The target is the single-stranded DNA binding protein Ssb-like OB fold domain-containing protein from a Candidatus Bathyarchaeota archaeon.

Target sequence: MIDRPLRIGDLKPGMEGVNLRVRVLQLLPVREVTTRFGRFHRLVDGVVEDDSGRMSITFWDAHVEALRDVKPGDLIEVRNCFISSFRGERRINVGRDSEIRKIE

Starting minibinder: QSLRLELEERYLELFYYFFVEIRQDFTSGKYQSVAEAEREFTQDFEELMRQVTDPEIARDLRETYEELLAFLRRQ

Computed backbone of the complex, before any changes:
Amino acid sequence: MIDRPLRIGDLKPGMEGVNLRVRVLQLLPVREVTTRFGRFHRLVDGVVEDDSGRMSITFWDAHVEALRDVKPGDLIEVRNCFISSFRGERRINVGRDSEIRKIE
Amino acid sequence: QSLRLELEERYLELFYYFFVEIRQDFTSGKYQSVAEAEREFTQDFEELMRQVTDPEIARDLRETYEELLAFLRRQ
Repeated sequence: MIDRPLRIGDLKPGMEGVNLRVRVLQLLPVREVTTRFGRFHRLVDGVVEDDSGRMSITFWDAHVEALRDVKPGDLIEVRNCFISSFRGERRINVGRDSEIRKIE
Repeated sequence: QSLRLELEERYLELFYYFFVEIRQDFTSGKYQSVAEAEREFTQDFEELMRQVTDPEIARDLRETYEELLAFLRRQ
């Protein structure tokens, strides 16, 4: 069996361990939220794209600092993210166990 | 009227963030069992469903709830 690379068009809610190379289209200002258990989180919502589509993305907690040098137009690699749905829209989550890298 | 809808949208958003938090906490081993994680999420879901009046918000809450249940059942 030949594995094909994953593209945004292949993603479905429930997928885990997803690795992607995407271009950043938009990064919104950092948000601070407190969840039901009183835990504090920081997050950045954004939009990314590849040759198959565009998709919402959320960078959680420590990754907010990693975005310091990331701007719209940059190509990034995201490793070990997971895919969810919010209000019927797919979202990429770059969470605690994920990694990001800016690609030249 | 629009204040009520904004409040219910905030409830939905916070519930979604709770879903992401629980999912990550379960993956990192902070919950001792599927039943523990499911009970906490179900309690919050039921409380929110009693308060929410907008049918589209209620549907979206249920979709998020069902997505976590599907994740937990795969564990």

All structures and binding effects here are predictions, obtained by scoring modelled interfaces rather than by measurement.

Step 1 applies F18Y/E67Q/F71L to the starting design, the initial reference. Binder Phe18 rests on the target's loop residues Arg36 and Phe37, Glu67 contacts target Ser84 and the Ser85 backbone, and Phe71 lies against target Glu16. The variant underperforms badly in silico. It docks differently, with Tyr18 against target Arg39 and His41, while Gln67 and Leu71 find no lasting partner. Losing those third-helix contacts may let the binder slip.

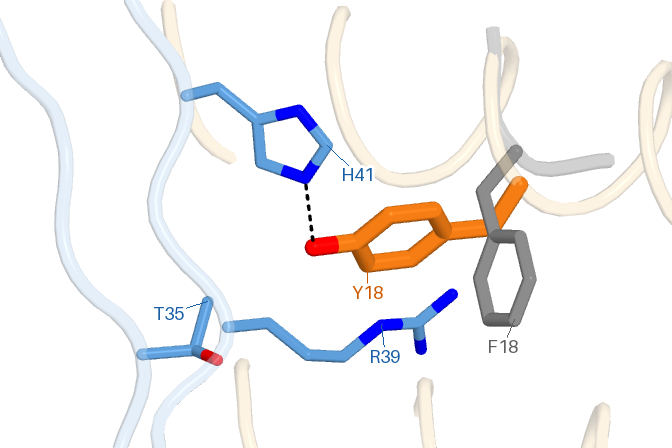
F18Y near target Thr35, Arg39 and His41, with the old binder overlaid on the new pose (old side chain gray, new orange, target blue). Dashes in these pictures mark polar contacts in a single prediction; the description keeps to bonds found in a majority of the models.

Step 2 is Y17D/D25E/E67K. Besides Glu67, it replaces binder Tyr17, which hydrogen-bonds to target Arg31 and covers Val33, Leu43 and Trp60, and binder Asp25, which pairs with target Arg39 and Arg96. The result is far inferior by the score. No reliable pose emerges; a carboxylate on that hydrophobic patch is one plausible cause.

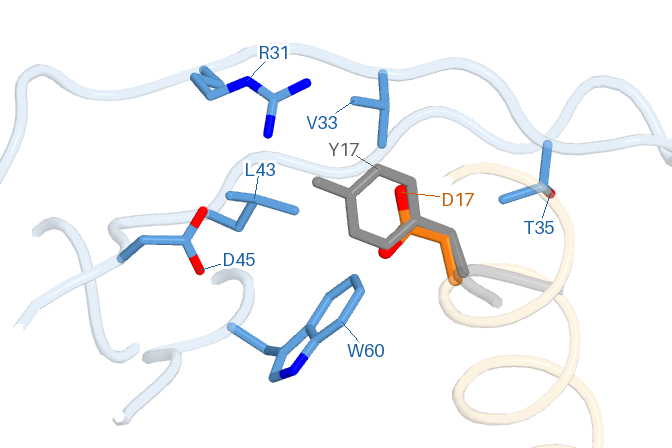
Y17D overlaid on the reference pose, near target Arg31, Val33, Leu43 and Trp60.

In step 3, L12R/E67K, the binder gives up a leucine lying on target Phe86 and Arg87, along with Glu67 and its serine contacts. This underperforms by a wide margin in silico. Arg12 sits beside the like-charged target Arg87, Lys67 only grazes target Pro13 and Ser85, and binder Asp60 loses its salt bridge to Arg87. Charge repulsion probably contributes.

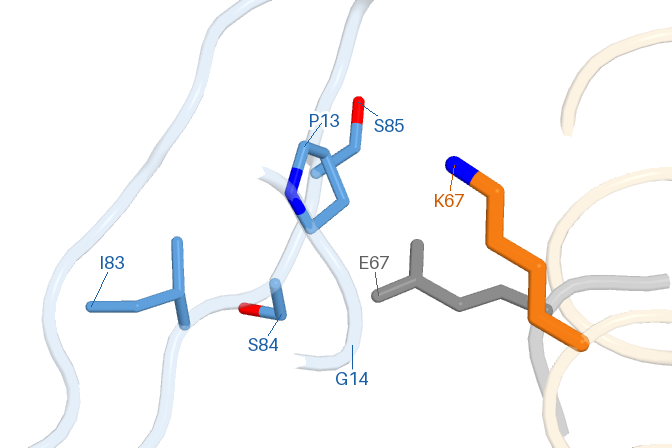
E67K near target Pro13, Ser84 and Ser85.

Step 4, Y17E/D25N, changes the tyrosine over the target's hydrophobic patch and the aspartate between its Arg39 and Arg96. By the score it is greatly inferior. Glu17 pairs with target Arg31, but binder Glu13 loses that same partner, and target Trp60 slips out of Glu17's reach. Asn25 keeps only a hydrogen bond to target Arg96. The new ion pair seemingly cannot repay the lost packing and salt bridges.

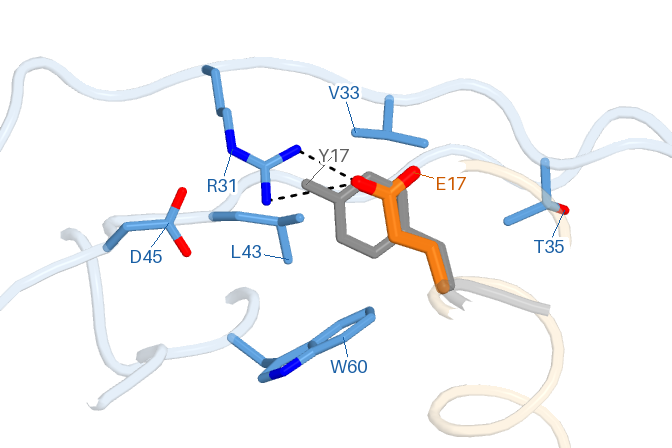
Y17E near target Arg31, Val33, Leu43 and Trp60.

Step 5 combines E13A/Y17F/E21D. Binder Glu13 and Tyr17 both engage target Arg31, while Glu21 hydrogen-bonds to target Thr35 and His41. The design underperforms severely in silico, and its placement is uncertain. Stripping both polar partners from Arg31 could be responsible, as could the shorter reach of Asp21.

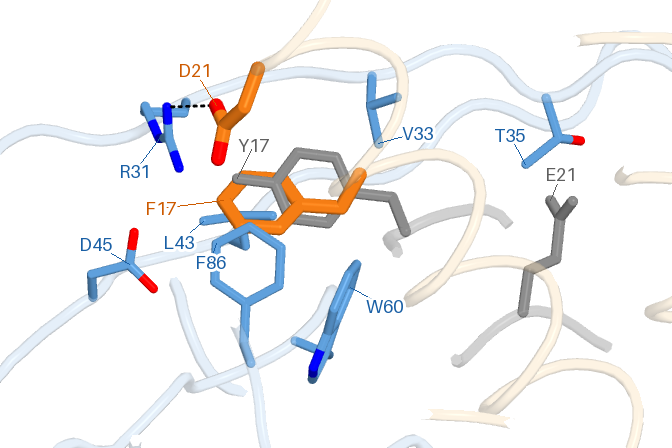
Y17F and E21D near target Arg31, Val33, Thr35 and Trp60.

Step 6, E21Q/Q24N, neutralizes binder Glu21 beside target Arg39 and His41 and shortens Gln24, which lies on target Phe82 and hydrogen-bonds with Arg96. The pair is much inferior by the score. With no dependable pose, one can only suspect that charge at 21 or length at 24 matters.

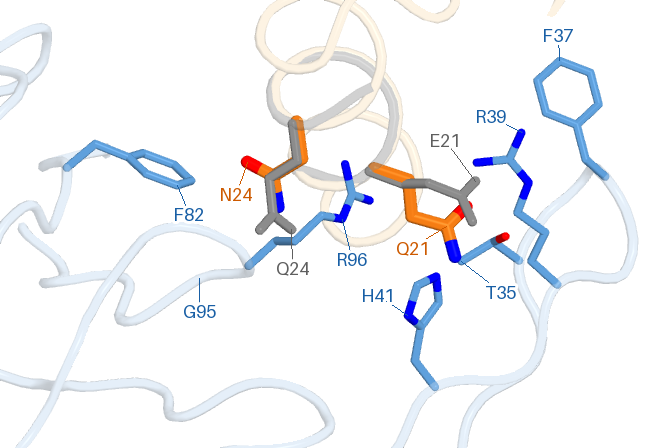
E21Q and Q24N overlaid on the reference pose, near target Arg39, His41, Phe82 and Arg96.

Step 7 tries Y16S/V20I/E67Q. Binder Tyr16 hydrogen-bonds to target Ser84 and leans on Phe86 and Arg91, Val20 touches target Trp60, and Glu67 meets the target's serine pair. The variant underperforms in silico. Ile20 adds contact with target Phe82 and Gln67 keeps the bond to the Ser85 backbone, but Ser16 retains only Phe86. The missing ring and its hydrogen bond are the likeliest cost.

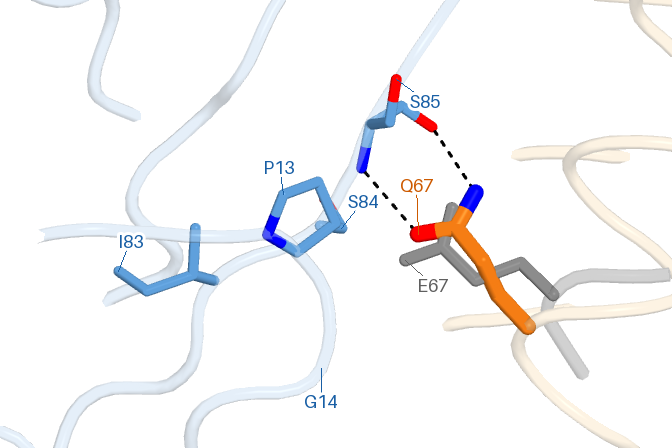
E67Q near target Ile83, Ser84 and Ser85.

Step 8, E40P/R74Y, alters second-helix Glu40, which touches target Phe37, and third-helix Arg74, which pairs with target Glu16. It proves far inferior by the score and cannot be placed with confidence. Proline may disrupt the helix, and tyrosine cannot form the salt bridge.

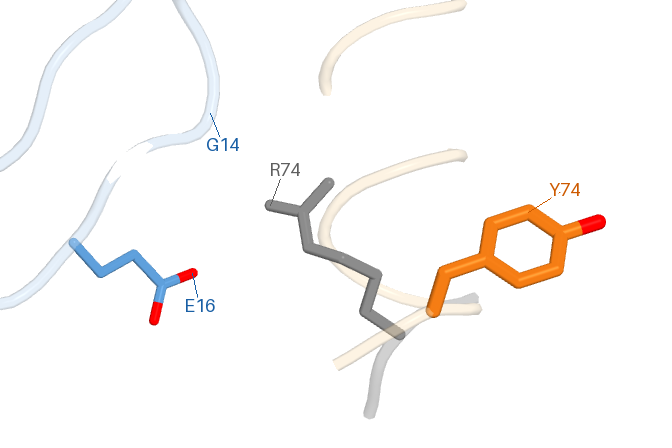
R74Y overlaid on the reference pose, near target Gly14 and Glu16.

Step 9 is Y16D/E21Q/F71L, affecting binder residues that contact target Ser84 and Phe86, Thr35 and His41, and Glu16, respectively. It underperforms heavily in silico, without a trustworthy pose. Each position has already changed in a weaker variant, so no single cause stands out.

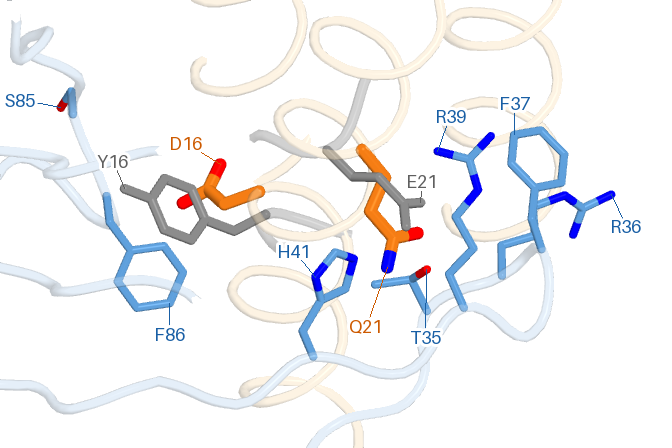
Y16D and E21Q overlaid on the reference pose, near target Arg39, His41 and Phe86.

Step 10, Y16L/F19Y, changes two binder aromatics that both meet target Ser84. The variant is markedly inferior by the score. Tyr19 still rests on Ser84, whereas Leu16 keeps target Phe86 but loses Arg91 and the Ser84 hydrogen bond. Binder Asp60 also loses its salt bridge to target Arg87. Hydrophobicity alone appears insufficient at position 16.

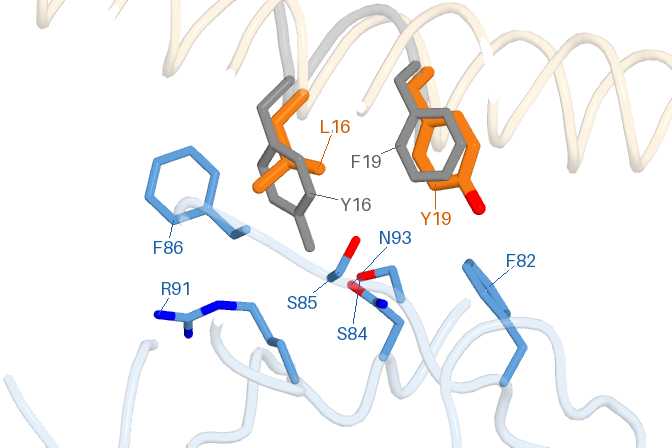
Y16L and F19Y near target Ser84, Phe86 and Arg91.

Step 11, Y16L/R23K, couples the same tyrosine substitution with a change to binder Arg23, which pairs with target Glu16 and lies on Phe82. In silico it underperforms by a long way, and the docking is unresolved. Lysine preserves the charge, so suspicion leans toward the loss of Tyr16.

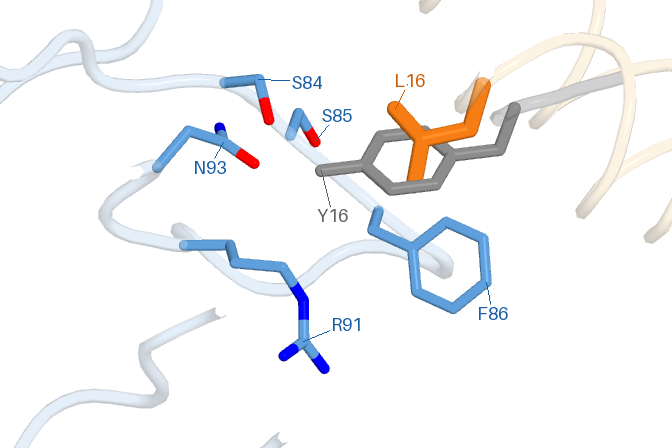
Y16L near target Ser84, Phe86 and Arg91.

Step 12 introduces Y17I/T27R. Binder Tyr17 spans target Arg31 and the hydrophobic patch, while Thr27 only brushes target Asp97. This design outperforms the reference in silico and replaces it. Ile17 sits on target Val33 and Trp60 without the Arg31 hydrogen bond, and Arg27 forms a salt bridge with target Glu16. An aliphatic group probably suits the patch while the longer, positive residue reaches an acidic edge, though their contributions cannot be separated.

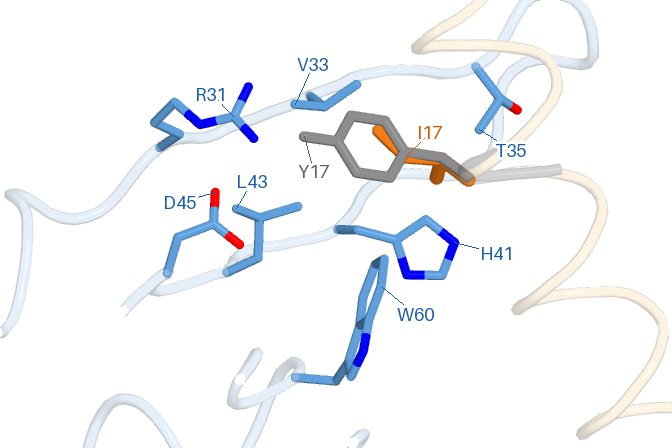
Y17I near target Arg31, Val33, Leu43 and Trp60.

Step 13 applies I17L/K30R to this new reference, where Ile17 touches target Val33 and Trp60 and the binder's loop residue Lys30 lies near the like-charged target Arg39. The two designs are about level by the score, so the reference stays. Leu17 also reaches target Leu43, while Arg30 is close to both target Arg39 and Arg96. Either both substitutions are near neutral, or added packing offsets added repulsion.

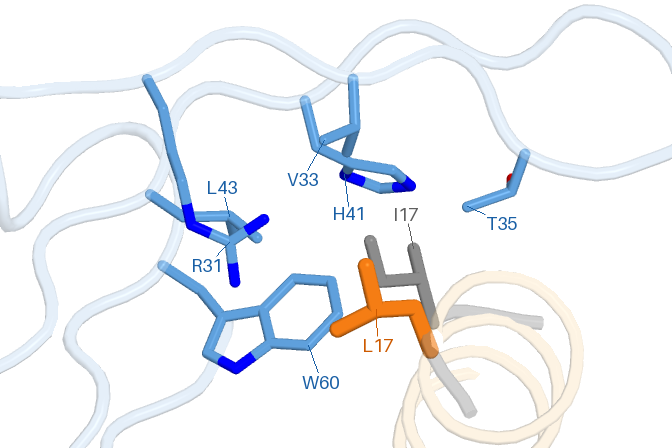
I17L near target Val33, Leu43 and Trp60.

Step 14 is E9I/F18Y/E40D. In the reference, binder Glu9 just grazes target Arg87, Phe18 lies on target Phe37, and Glu40 has no persistent partner. The variant underperforms sharply in silico. The binder shifts, bringing Tyr18 to target Phe86 and Asp40 to target Arg87, while Ile9 holds no stable contact. Binder Tyr16, Glu21 and Gln24 each lose packing, which may explain the drop, but the trigger for the shift is unclear.

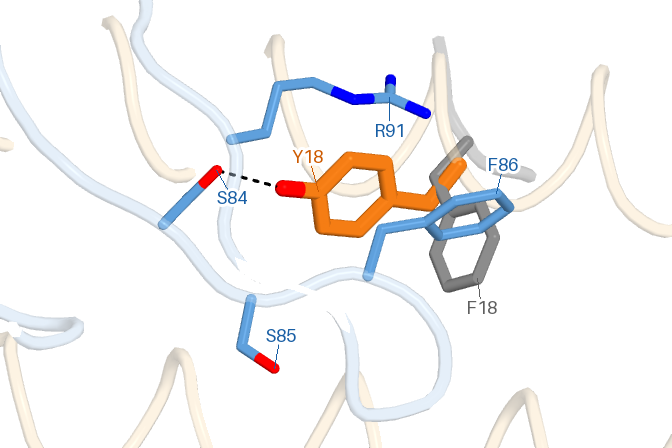
F18Y near target Ser84, Phe86 and Arg91, with the old binder overlaid on the new pose.

Step 15 brings F18Y/R23V/K30E. Binder Phe18 rests on target Phe37, Arg23 contacts target Glu16 and Phe82, and Lys30 neighbours target Arg39. The combination is superior by the score and becomes the reference. Tyr18 stays on Phe37, so this substitution need not move the binder. Val23 keeps Phe82, which binder Val20 now also touches, and Glu30 lightly contacts target Arg96. Relief of repulsion at 30 and closer hydrophobic packing may both help, with binder Arg27 perhaps making the salt bridge from 23 dispensable.

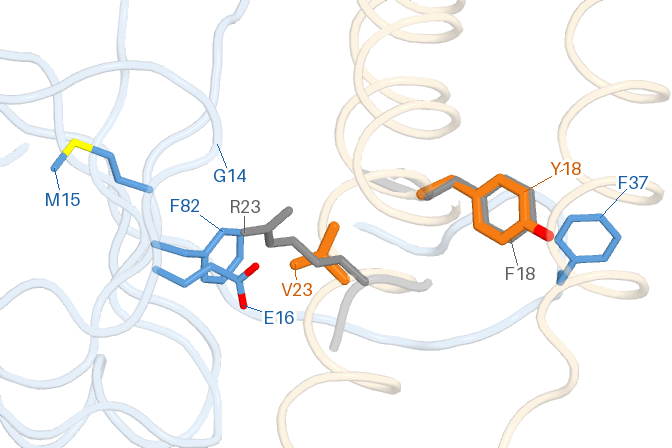
R23V and F18Y near target Glu16, Phe37 and Phe82.

Step 16, E13D/V20A, shortens two binder residues. Glu13 pairs with target Arg31, touches Phe86 and sits near the like-charged Asp45, and Val20 contacts target Trp60 and Phe82. The variant matches the reference in silico and is not carried forward. Asp13 keeps the salt bridge and Ala20 touches both rings, suggesting some latitude in size at these sites.

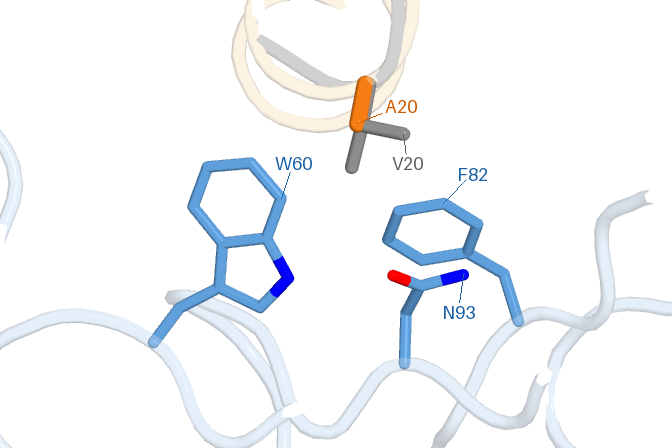
V20A near target Trp60, Phe82 and Asn93.

Step 17 tests D44E/E47D/I57Q. Binder Asp44 and Glu47, on the second helix, both pair with target Arg36, and Ile57 skims target Arg87. The result is far inferior by the score. Both salt bridges survive and Gln57 has no regular partner, so the contacts do not explain the size of the loss. Polar glutamine might disturb the binder's own helix packing.

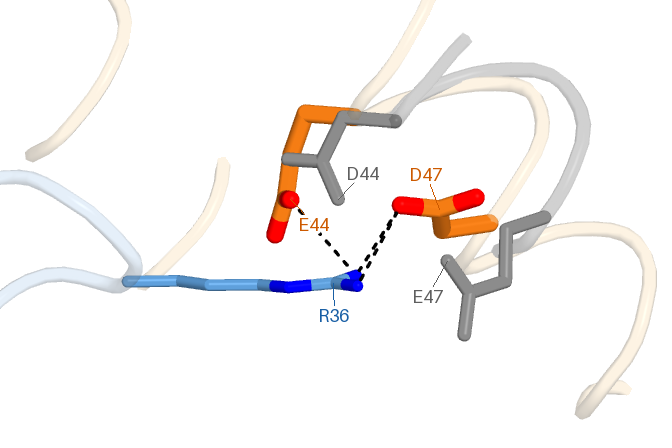
D44E and E47D near target Arg36.

The best design overall comes from step 15 and carries Y17I/F18Y/R23V/T27R/K30E. It outperforms the starting design in silico, and its interface is modelled with confidence.

Final sequence: QSLRLELEERYLELFYIYFVEIVQDFRSGEYQSVAEAEREFTQDFEELMRQVTDPEIARDLRETYEELLAFLRRQ

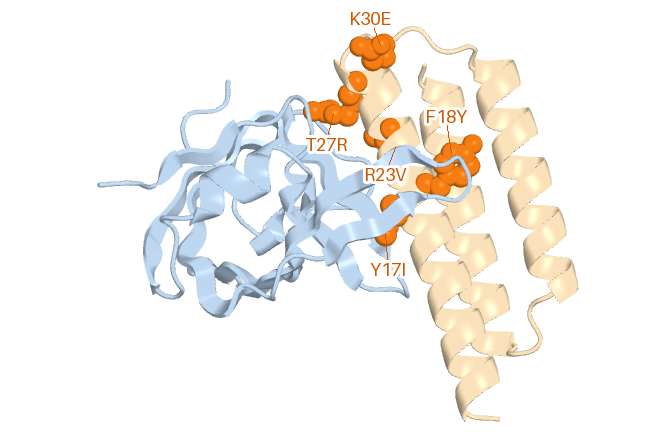
The final complex, with the target pale blue, the binder pale orange and the side chains that differ from the start as orange spheres.

The predictions favor a first helix that lays hydrophobic side chains across the target's strands: Leu12 on target Phe86, Ile or Leu at 17 on target Val33, Leu43 and Trp60, and compact residues at 20 and 23 against target Phe82. An aromatic at 18 meets target Phe37. Tyr16 is worth keeping for its packing and its hydrogen bond to target Ser84, as is Gln24 for its bonds to target Arg96. Because substitutions were always combined, these individual preferences are inferences.

Around that core, the models favor acidic binder residues facing the target's arginines: 9 and 60 at Arg87, 13 at Arg31, 21 and 25 at Arg39, 25 also at Arg96, and 44 and 47 at Arg36. Binder Glu67 hydrogen-bonds to the target's Ser85 backbone. Positive charge is favored at the acidic edge, where binder Arg27 reaches target Glu16 and Asp97, and Arg74 also pairs with Glu16.

The predictions argue against acids at binder position 17, positive charge at 12 or 67, proline in the second helix, and replacing Tyr16 or Glu21. Even conservative swaps around target Arg36 deserve caution, since retained salt bridges do not ensure that predicted binding holds up.